The target is acylphosphatase from Roseibium: MAEERAVHIMVMGRVQGVGYRKWLAKRASSLGLSGWARNLSDGAVEAVLSGPSATVKALLIAAREGPPNALVQEVKVIDEVPLVYGSFEVRETV

The starting binder is a nanobody, numbered sequentially along its chain: QVQLVESGGGLVRPGGSLRLSCAASGSDSIFIYMGWYRQAPGKQRELVARIYLSGSTYYADSVKGRFTISRDNAKNAVYLQMNSLKPEDTAVYYCNAVPANGGGDDYWGQGTQVTVSS

The two are predicted to dock like this:
């Protein structure tokens, strides 16, 4: 079976107030990925993406573009983390 | 159920040092990161420092070079060494832990007061 991974990421740039978090969650859900996304009070979008390695890679590539009004400066993979299962969730801003 | 317990706060003169501790109890779960936030009276809560699962760290600009965050191998514990303390560091400091698994909110401690005054 395909190798699975989970990654903890930070998305920096003009990425809040442009629908980035919801855009990411919608794409992750459509790709069958688990995890979550949220805004951070410092302006970044934080996420965990969990699922097949190739699918996670595809979303990471798409995340560099984001929704039309976003200006993504960096998608930083911080860590590999334990796998997450279930639906992709949107969490509250911290 | 998970509880975060902070300790190490207190009153200190400017230029002094304090070491904050936070230990998680009631869980064998792995946190993807732990960290410290602070809130001064009349201010919004702000991120001070984080330590990630890999051991990499983040610091707010206002504390870089003065504060050091670390994790203890013994248990899910995080520490904040605060050196060269300034009056503007006065705040309630909150421990934060973020679980890997979805479905829940972050865990927060009750806070420990740090006061830097002559």
């Amino acid at each position: 079976m395909a190798e699975e991974r989970a990654v903890h990421i930070m998305v920096m740039g003009r990425v809040q107030g442009v629908g980035y978090r919801k855009w990411l969650a919608k794409r992750a859900s459509s790709l069958g990925l688990s995890g979550w996304a949220r805004n951070l009070s410092d302006g970044a979008v934080e996420a965990v993406l969990s699922g097949p390695s190739a699918t996670v890679k595809a979303l990471l590539i798409a995340a560099r573009e984001g929704p039309p009004n976003a200006l993504v400066q960096e998608v930083k993979v911080i860590d590999e983390v334990p796998l997450v299962y279930g639906s992709f969730e949107v969490r509250e801003t911290v | 159920q998970v509880q975060l317990v902070e300790s190490g706060g207190g009153l200190v003169r400017p230029g002094g040092s304090l070491r904050l501790s936070c230990a998680a109890s009631g869980s064998d779960s792995i946190f993807i990161y732990m960290g410290w936030y602070r809130q001064a009276p009349g201010k919004q809560r702000e991120l001070v420092a984080r330590i990630y699962l890999s051991g990499s760290t983040y610091y707010a600009d206002s504390v870089k070079g003065r504060f050091t965050i670390s994790r203890d191998n013994a248990k899910n514990a995080v520490y904040l060494q605060m050196n060269s303390l300034k009056p503007e560091d006065t705040a309630v400091y909150y421990c934060n832990a973020v679980p890997a698994n979805g479905g829940g909110d972050d865990y927060w401690g009750q806070g420990t007061q740090v006061t830097v005054s002559s």

All structures here are computed, and every statement about binding rests on a prediction of the interface, not a measurement.

## Candidate 1

D to G at position 105, in the nanobody's CDR3, leaves computed binding essentially unchanged. The aspartate has no stable contact and the glycine only grazes target R91, so little is at stake. The starting design remains the incumbent.

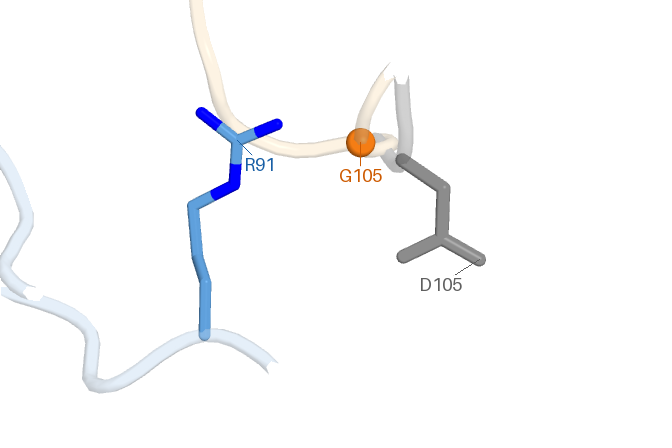
D to G at position 105 near target R91, with the old side chain in gray, the new in orange and the target's residues in blue. These views use one predicted model apiece and draw its polar contacts as dashes; the description keeps to bonds found in a majority of the models.

## Candidate 2

With Y to F at position 52, G to Q at 104 and D to E at 106, predicted affinity decreases sharply. No reliable pose emerges. In the incumbent, Y52 in CDR2 rests against target H8 and I78, G104 brushes target R91, and D106 forms a salt bridge with target R38. The responsible change cannot be singled out, and none is kept.

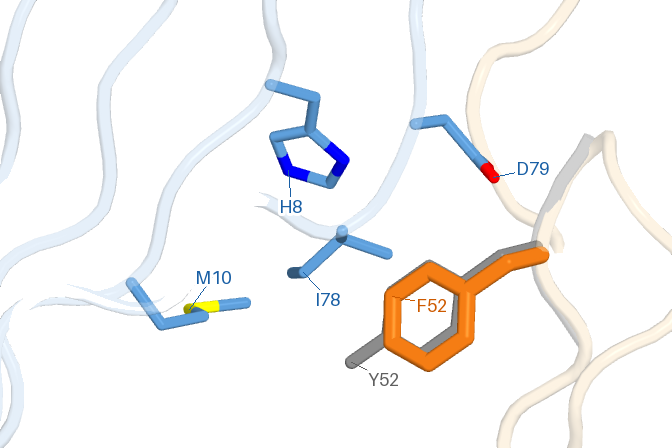
Y to F at position 52, with target H8, M10, I78 and D79.

## Candidate 3

This candidate combines I to L at position 32, A to L at 100, N to V at 101 and D to G at 105. Computed binding goes up, and it becomes the incumbent.

In CDR1, L32 keeps the isoleucine's contacts with target H8, W36 and V81 and adds V48. In CDR3, where alanine met only target P82, L100 lies against V48, V81, P82 and V84 and hydrogen-bonds through its backbone to W36. V101 settles onto target V84, which the asparagine only skimmed, and the binder's G102 gains a backbone hydrogen bond to target R91. Fuller coverage of a hydrophobic patch probably explains the gain, though no single change can claim it. G105 makes no stable contact.

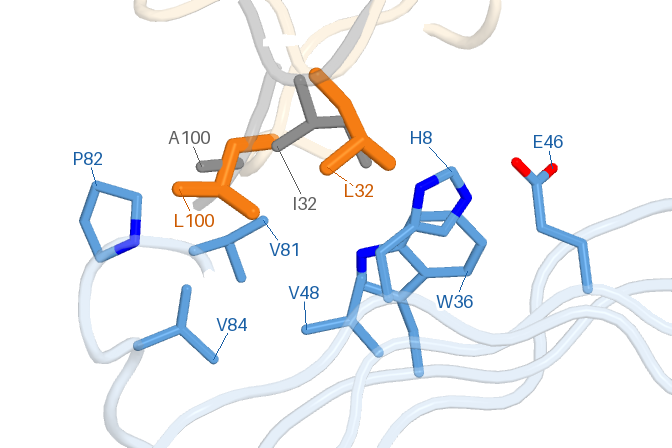
I to L at position 32 and A to L at 100, with target H8, W36, V48, V81, P82 and V84.

## Candidate 4

L to P at position 32 sends computed binding far down, and the leucine stays. L32 fits among target H8, W36, V48 and V81, whereas the variant has no convincing pose. Proline reaches less far and constrains the backbone, so it may both empty this site and distort CDR1.

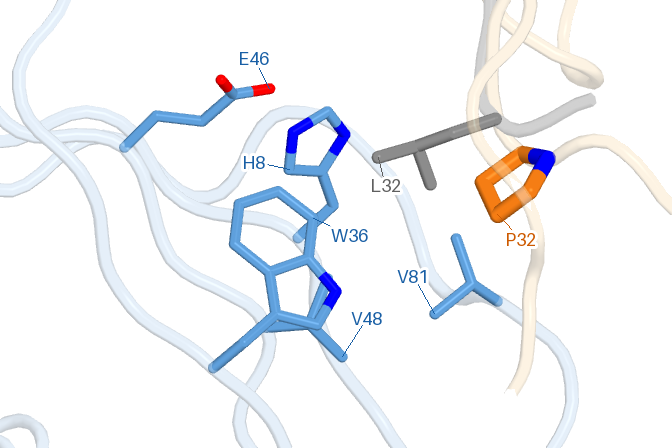
L to P at position 32, with target H8, W36, E46, V48 and V81.

## Candidate 5

The changes are L to T at position 32, Y to F at 52, L to W at 53 and D to Y at 106. Predicted affinity decreases steeply, and the incumbent stands.

With no dependable pose, only the old contacts offer clues. Threonine puts a small polar group at L32's largely hydrophobic site, and tyrosine cannot replace D106's charge beside target R38. Tryptophan adds bulk where L53 lies on target V81 and P82. Any of these, or the lost hydroxyl at 52, could contribute.

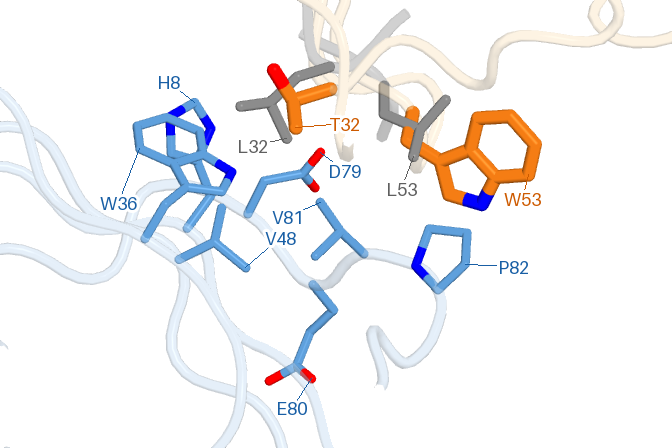
L to T at position 32 and L to W at 53, with target H8, W36, V48, D79, V81 and P82.

## Candidate 6

After L to F at position 32, R to T at 50, Y to L at 52 and L to P at 100, computed binding goes down heavily. The complex cannot be placed with confidence, and the set is dropped. R50 has no stable target contact, but the other three residues all pack at the interface. Phenylalanine may crowd the site at 32, and proline lacks the amide hydrogen that L100 may use in bonding to target W36.

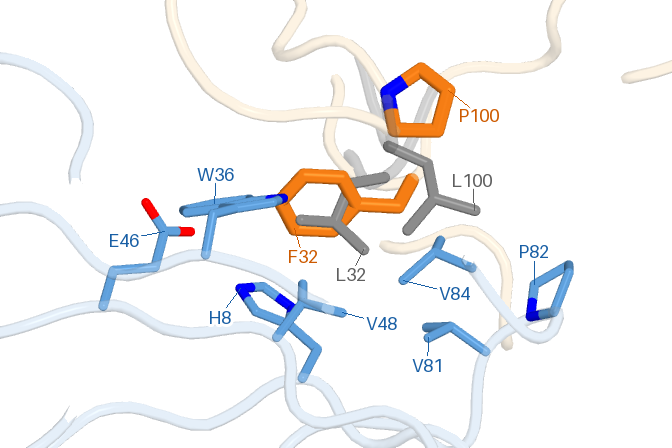
L to P at position 100 and L to F at 32, laid onto the earlier design's pose, with target H8, W36, V48, V81, P82 and V84.

## Candidate 7

G to A at position 103 makes no appreciable difference to predicted affinity. The glycine's glancing contact with target R91 disappears, and the methyl group finds no steady partner. The incumbent keeps its glycine.

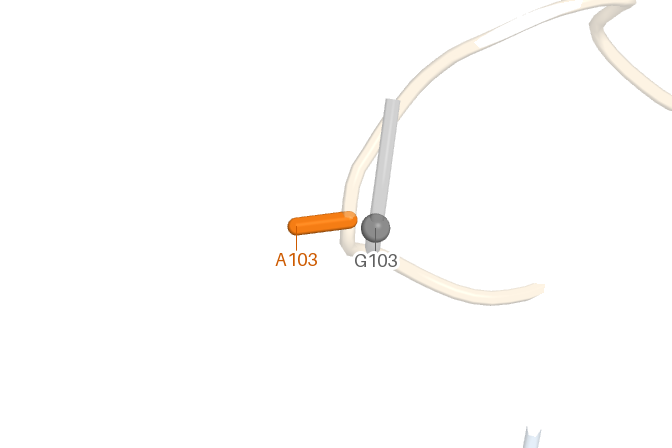
G to A at position 103, with no target residue near enough to draw.

## Candidate 8

With L to H at position 100, computed binding goes down. Histidine keeps the backbone bond to target W36 and the packing on V81, P82 and V84, but no longer meets V48. The binder's V101 loses target V84, and G102 loses its bond to R91.

New polar contacts, a hydrogen bond from H100 to the backbone of target P82 and a salt bridge from D106 to target R91, do not compensate. A polar ring probably suits this greasy patch poorly, and leucine is retained.

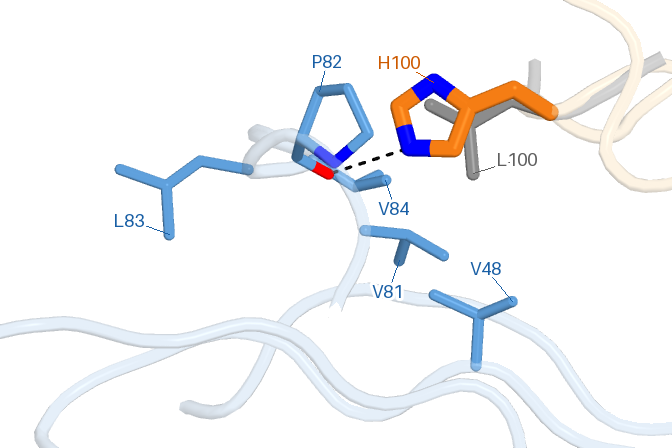
L to H at position 100, with target V48, V81, P82, L83 and V84.

## Candidate 9

L to R at position 53 increases predicted affinity and gives a new incumbent. Like leucine, arginine bonds through its backbone to target D79 and lies on V81 and P82, so local contacts do not explain the gain. Elsewhere, the binder's D106 adds a salt bridge to target R91. A positive charge near the target's acidic D79 and E80 might also help, though no direct pairing appears.

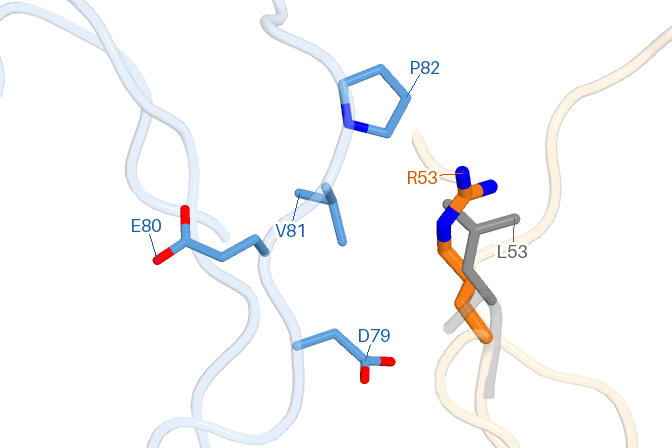
L to R at position 53, with target D79, E80, V81 and P82.

## Candidate 10

Here D to T at position 28, Y to L at 33, P to S at 99 and G to D at 105 come together. Predicted affinity decreases greatly, leaving no trustworthy pose, and nothing is carried forward.

Y33 in CDR1 is a natural suspect: it packs against target H8 and E46 and hydrogen-bonds to R38 and E46, bonds that a leucine side chain cannot make. P99's backbone bond to target R91 may also be disturbed, while D28 and G105 have little or no contact to lose.

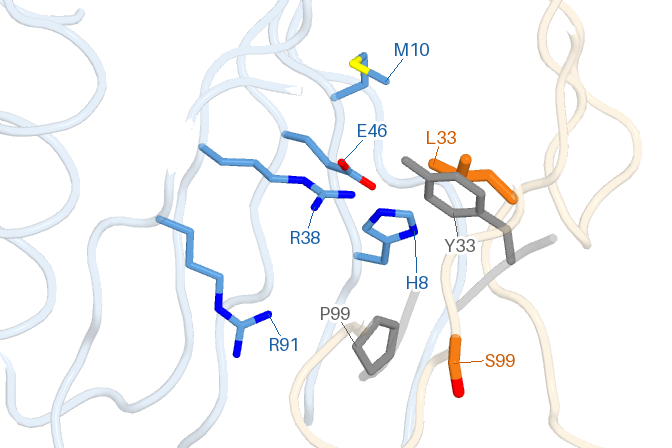
Y to L at position 33 and P to S at 99, with target H8, M10, R38, E46 and R91.

## Candidate 11

Y to E at position 33, Y to R at 52 and D to L at 106 bring computed binding down a long way. No credible pose results, and the incumbent holds. Both aromatic rings on target H8 are gone, glutamate may be repelled by target E46, and leucine cannot form D106's salt bridges to target R38 and R91. These effects cannot be separated.

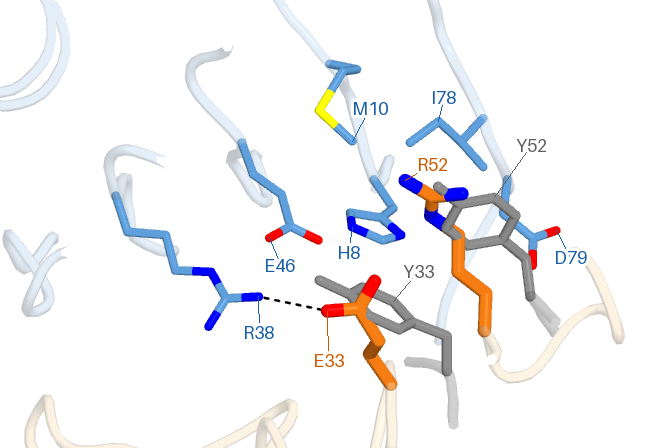
Y to R at position 52 and Y to E at 33, with target H8, R38, E46 and I78.

## Candidate 12

This one carries Y to R at position 52, G to R at 102, G to I at 103 and D to N at 106. There is a large decrease in predicted affinity, so the set is discarded.

The pose is again uncertain. The ring that covers target H8 and I78 and the charge that pairs with R38 and R91 are both removed. The two glycines only skirt target E89 and R91, but bulky replacements could restrict CDR3's shape.

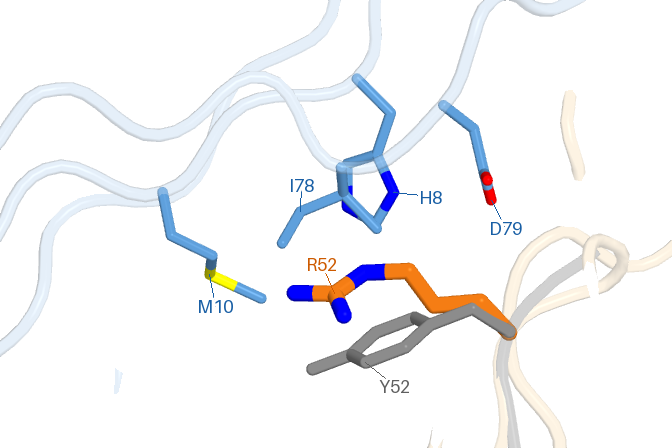
Y to R at position 52, laid onto the earlier design's pose, with target H8, M10, I78 and D79.

## Candidate 13

With D to I at position 28, R to Y at 53 and S to G at 54, computed binding goes up, and this candidate takes over as incumbent.

Y53 preserves the backbone bond to target D79 and the packing on V81 and P82, where a flat ring may sit well. G54 bonds to D79 through its backbone, replacing the serine's hydrogen bond. Residue 28 has no steady contact before or after, but the nearby binder residue I30 now packs on target P82. The gain belongs to the set, and comes despite D106 losing its bridge to target R91.

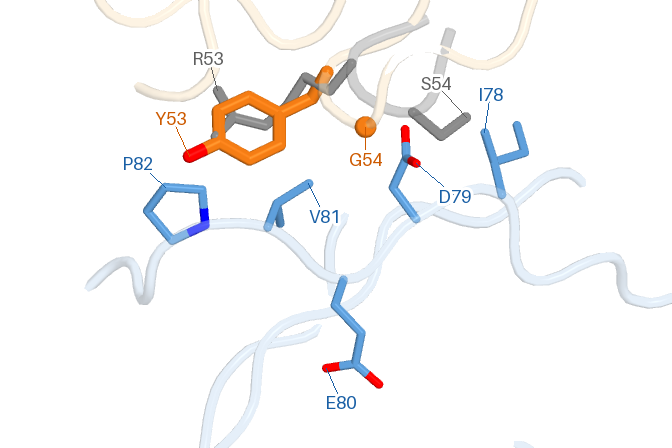
R to Y at position 53 and S to G at 54, with target I78, D79, E80, V81 and P82.

## Candidate 14

Predicted affinity holds about level after Y to D at position 58, P to A at 99 and D to E at 106, so the incumbent stays. Position 58 has no stable target contact either way. A99 gives up the backbone bond to target R91, while E106 keeps the R38 salt bridge and adds a hydrogen bond to target T93. Either acid seems workable at 106, which points to the other changes in candidate 2.

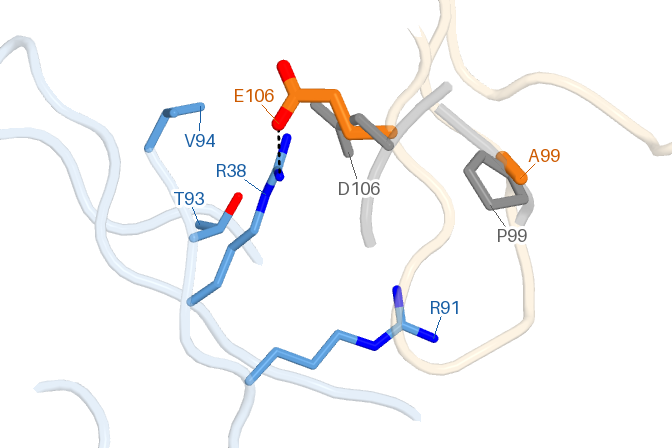
D to E at position 106 and P to A at 99, with target R38, R91, T93 and V94.

## Candidate 15

D to S at position 106 decreases predicted affinity and is not kept. The salt bridge to target R38 gives way to faint contacts with R38 and V94. Since this change comes alone, it is good evidence that the negative charge matters.

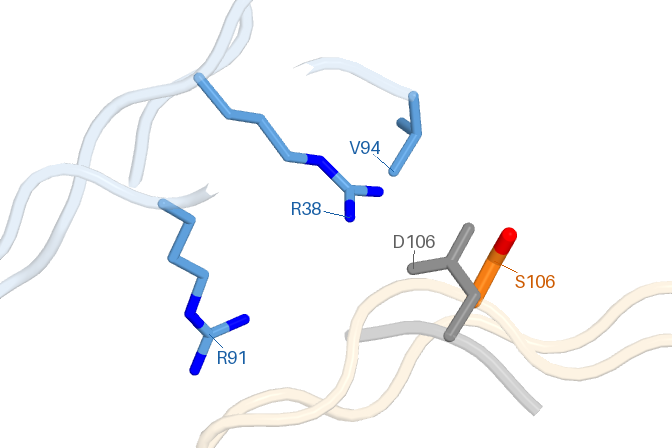
D to S at position 106, with target R38, R91 and V94.

## Candidate 16

L to V at position 100 leaves computed binding much as it was, and the incumbent remains. Valine keeps the backbone bond to target W36 but loses the packing on V48, V81, P82 and V84. New links, from G103's backbone to target E89 and from D106 to target R91, may offset that. Histidine's cost here therefore seems to reflect polarity or shape more than lost packing alone.

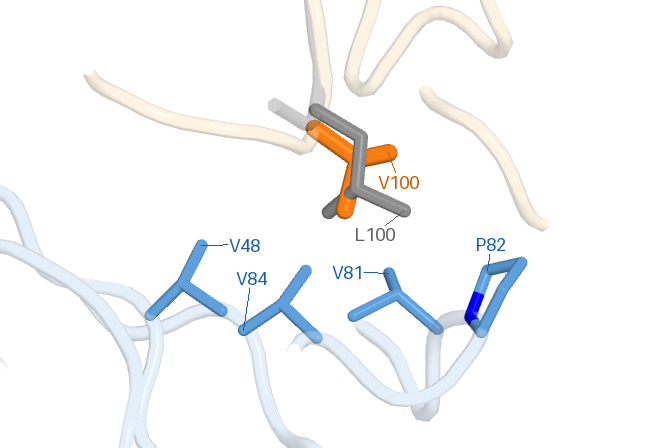
L to V at position 100, with target V48, V81, P82 and V84.

## What the target wants

The best design is candidate 13, which builds on candidates 3 and 9. It has a confidently modelled interface and far higher predicted affinity than the start.

Its sequence is: QVQLVESGGGLVRPGGSLRLSCAASGSISIFLYMGWYRQAPGKQRELVARIYYGGSTYYADSVKGRFTISRDNAKNAVYLQMNSLKPEDTAVYYCNAVPLVGGGGDYWGQGTQVTVSS

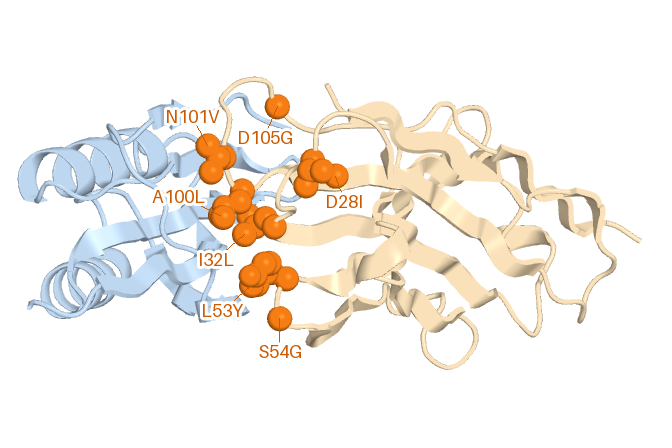
The final complex, with the target in pale blue, the binder in pale orange and side chains that differ from the start as orange spheres.

The predictions favor hydrophobic coverage of the target's W36, V48, V81, P82 and V84, supplied by the binder's I30, L32, L100 and V101. Leucine suits position 32, and either leucine or valine serves at 100. CDR2 holds target D79 through the backbone of residues 53 and 54, with tyrosine and glycine there in the best design. Position 106 needs an acid facing target R38, whereas bonds to R91 come and go without tracking the outcome.

The binder's Y33, on target H8, R38 and E46, and Y52, on H8 and I78, are best kept. Every candidate altering either loses much of its computed binding, although neither is changed alone. The clearest things to avoid are proline at 32, histidine at 100 and loss of the charge at 106.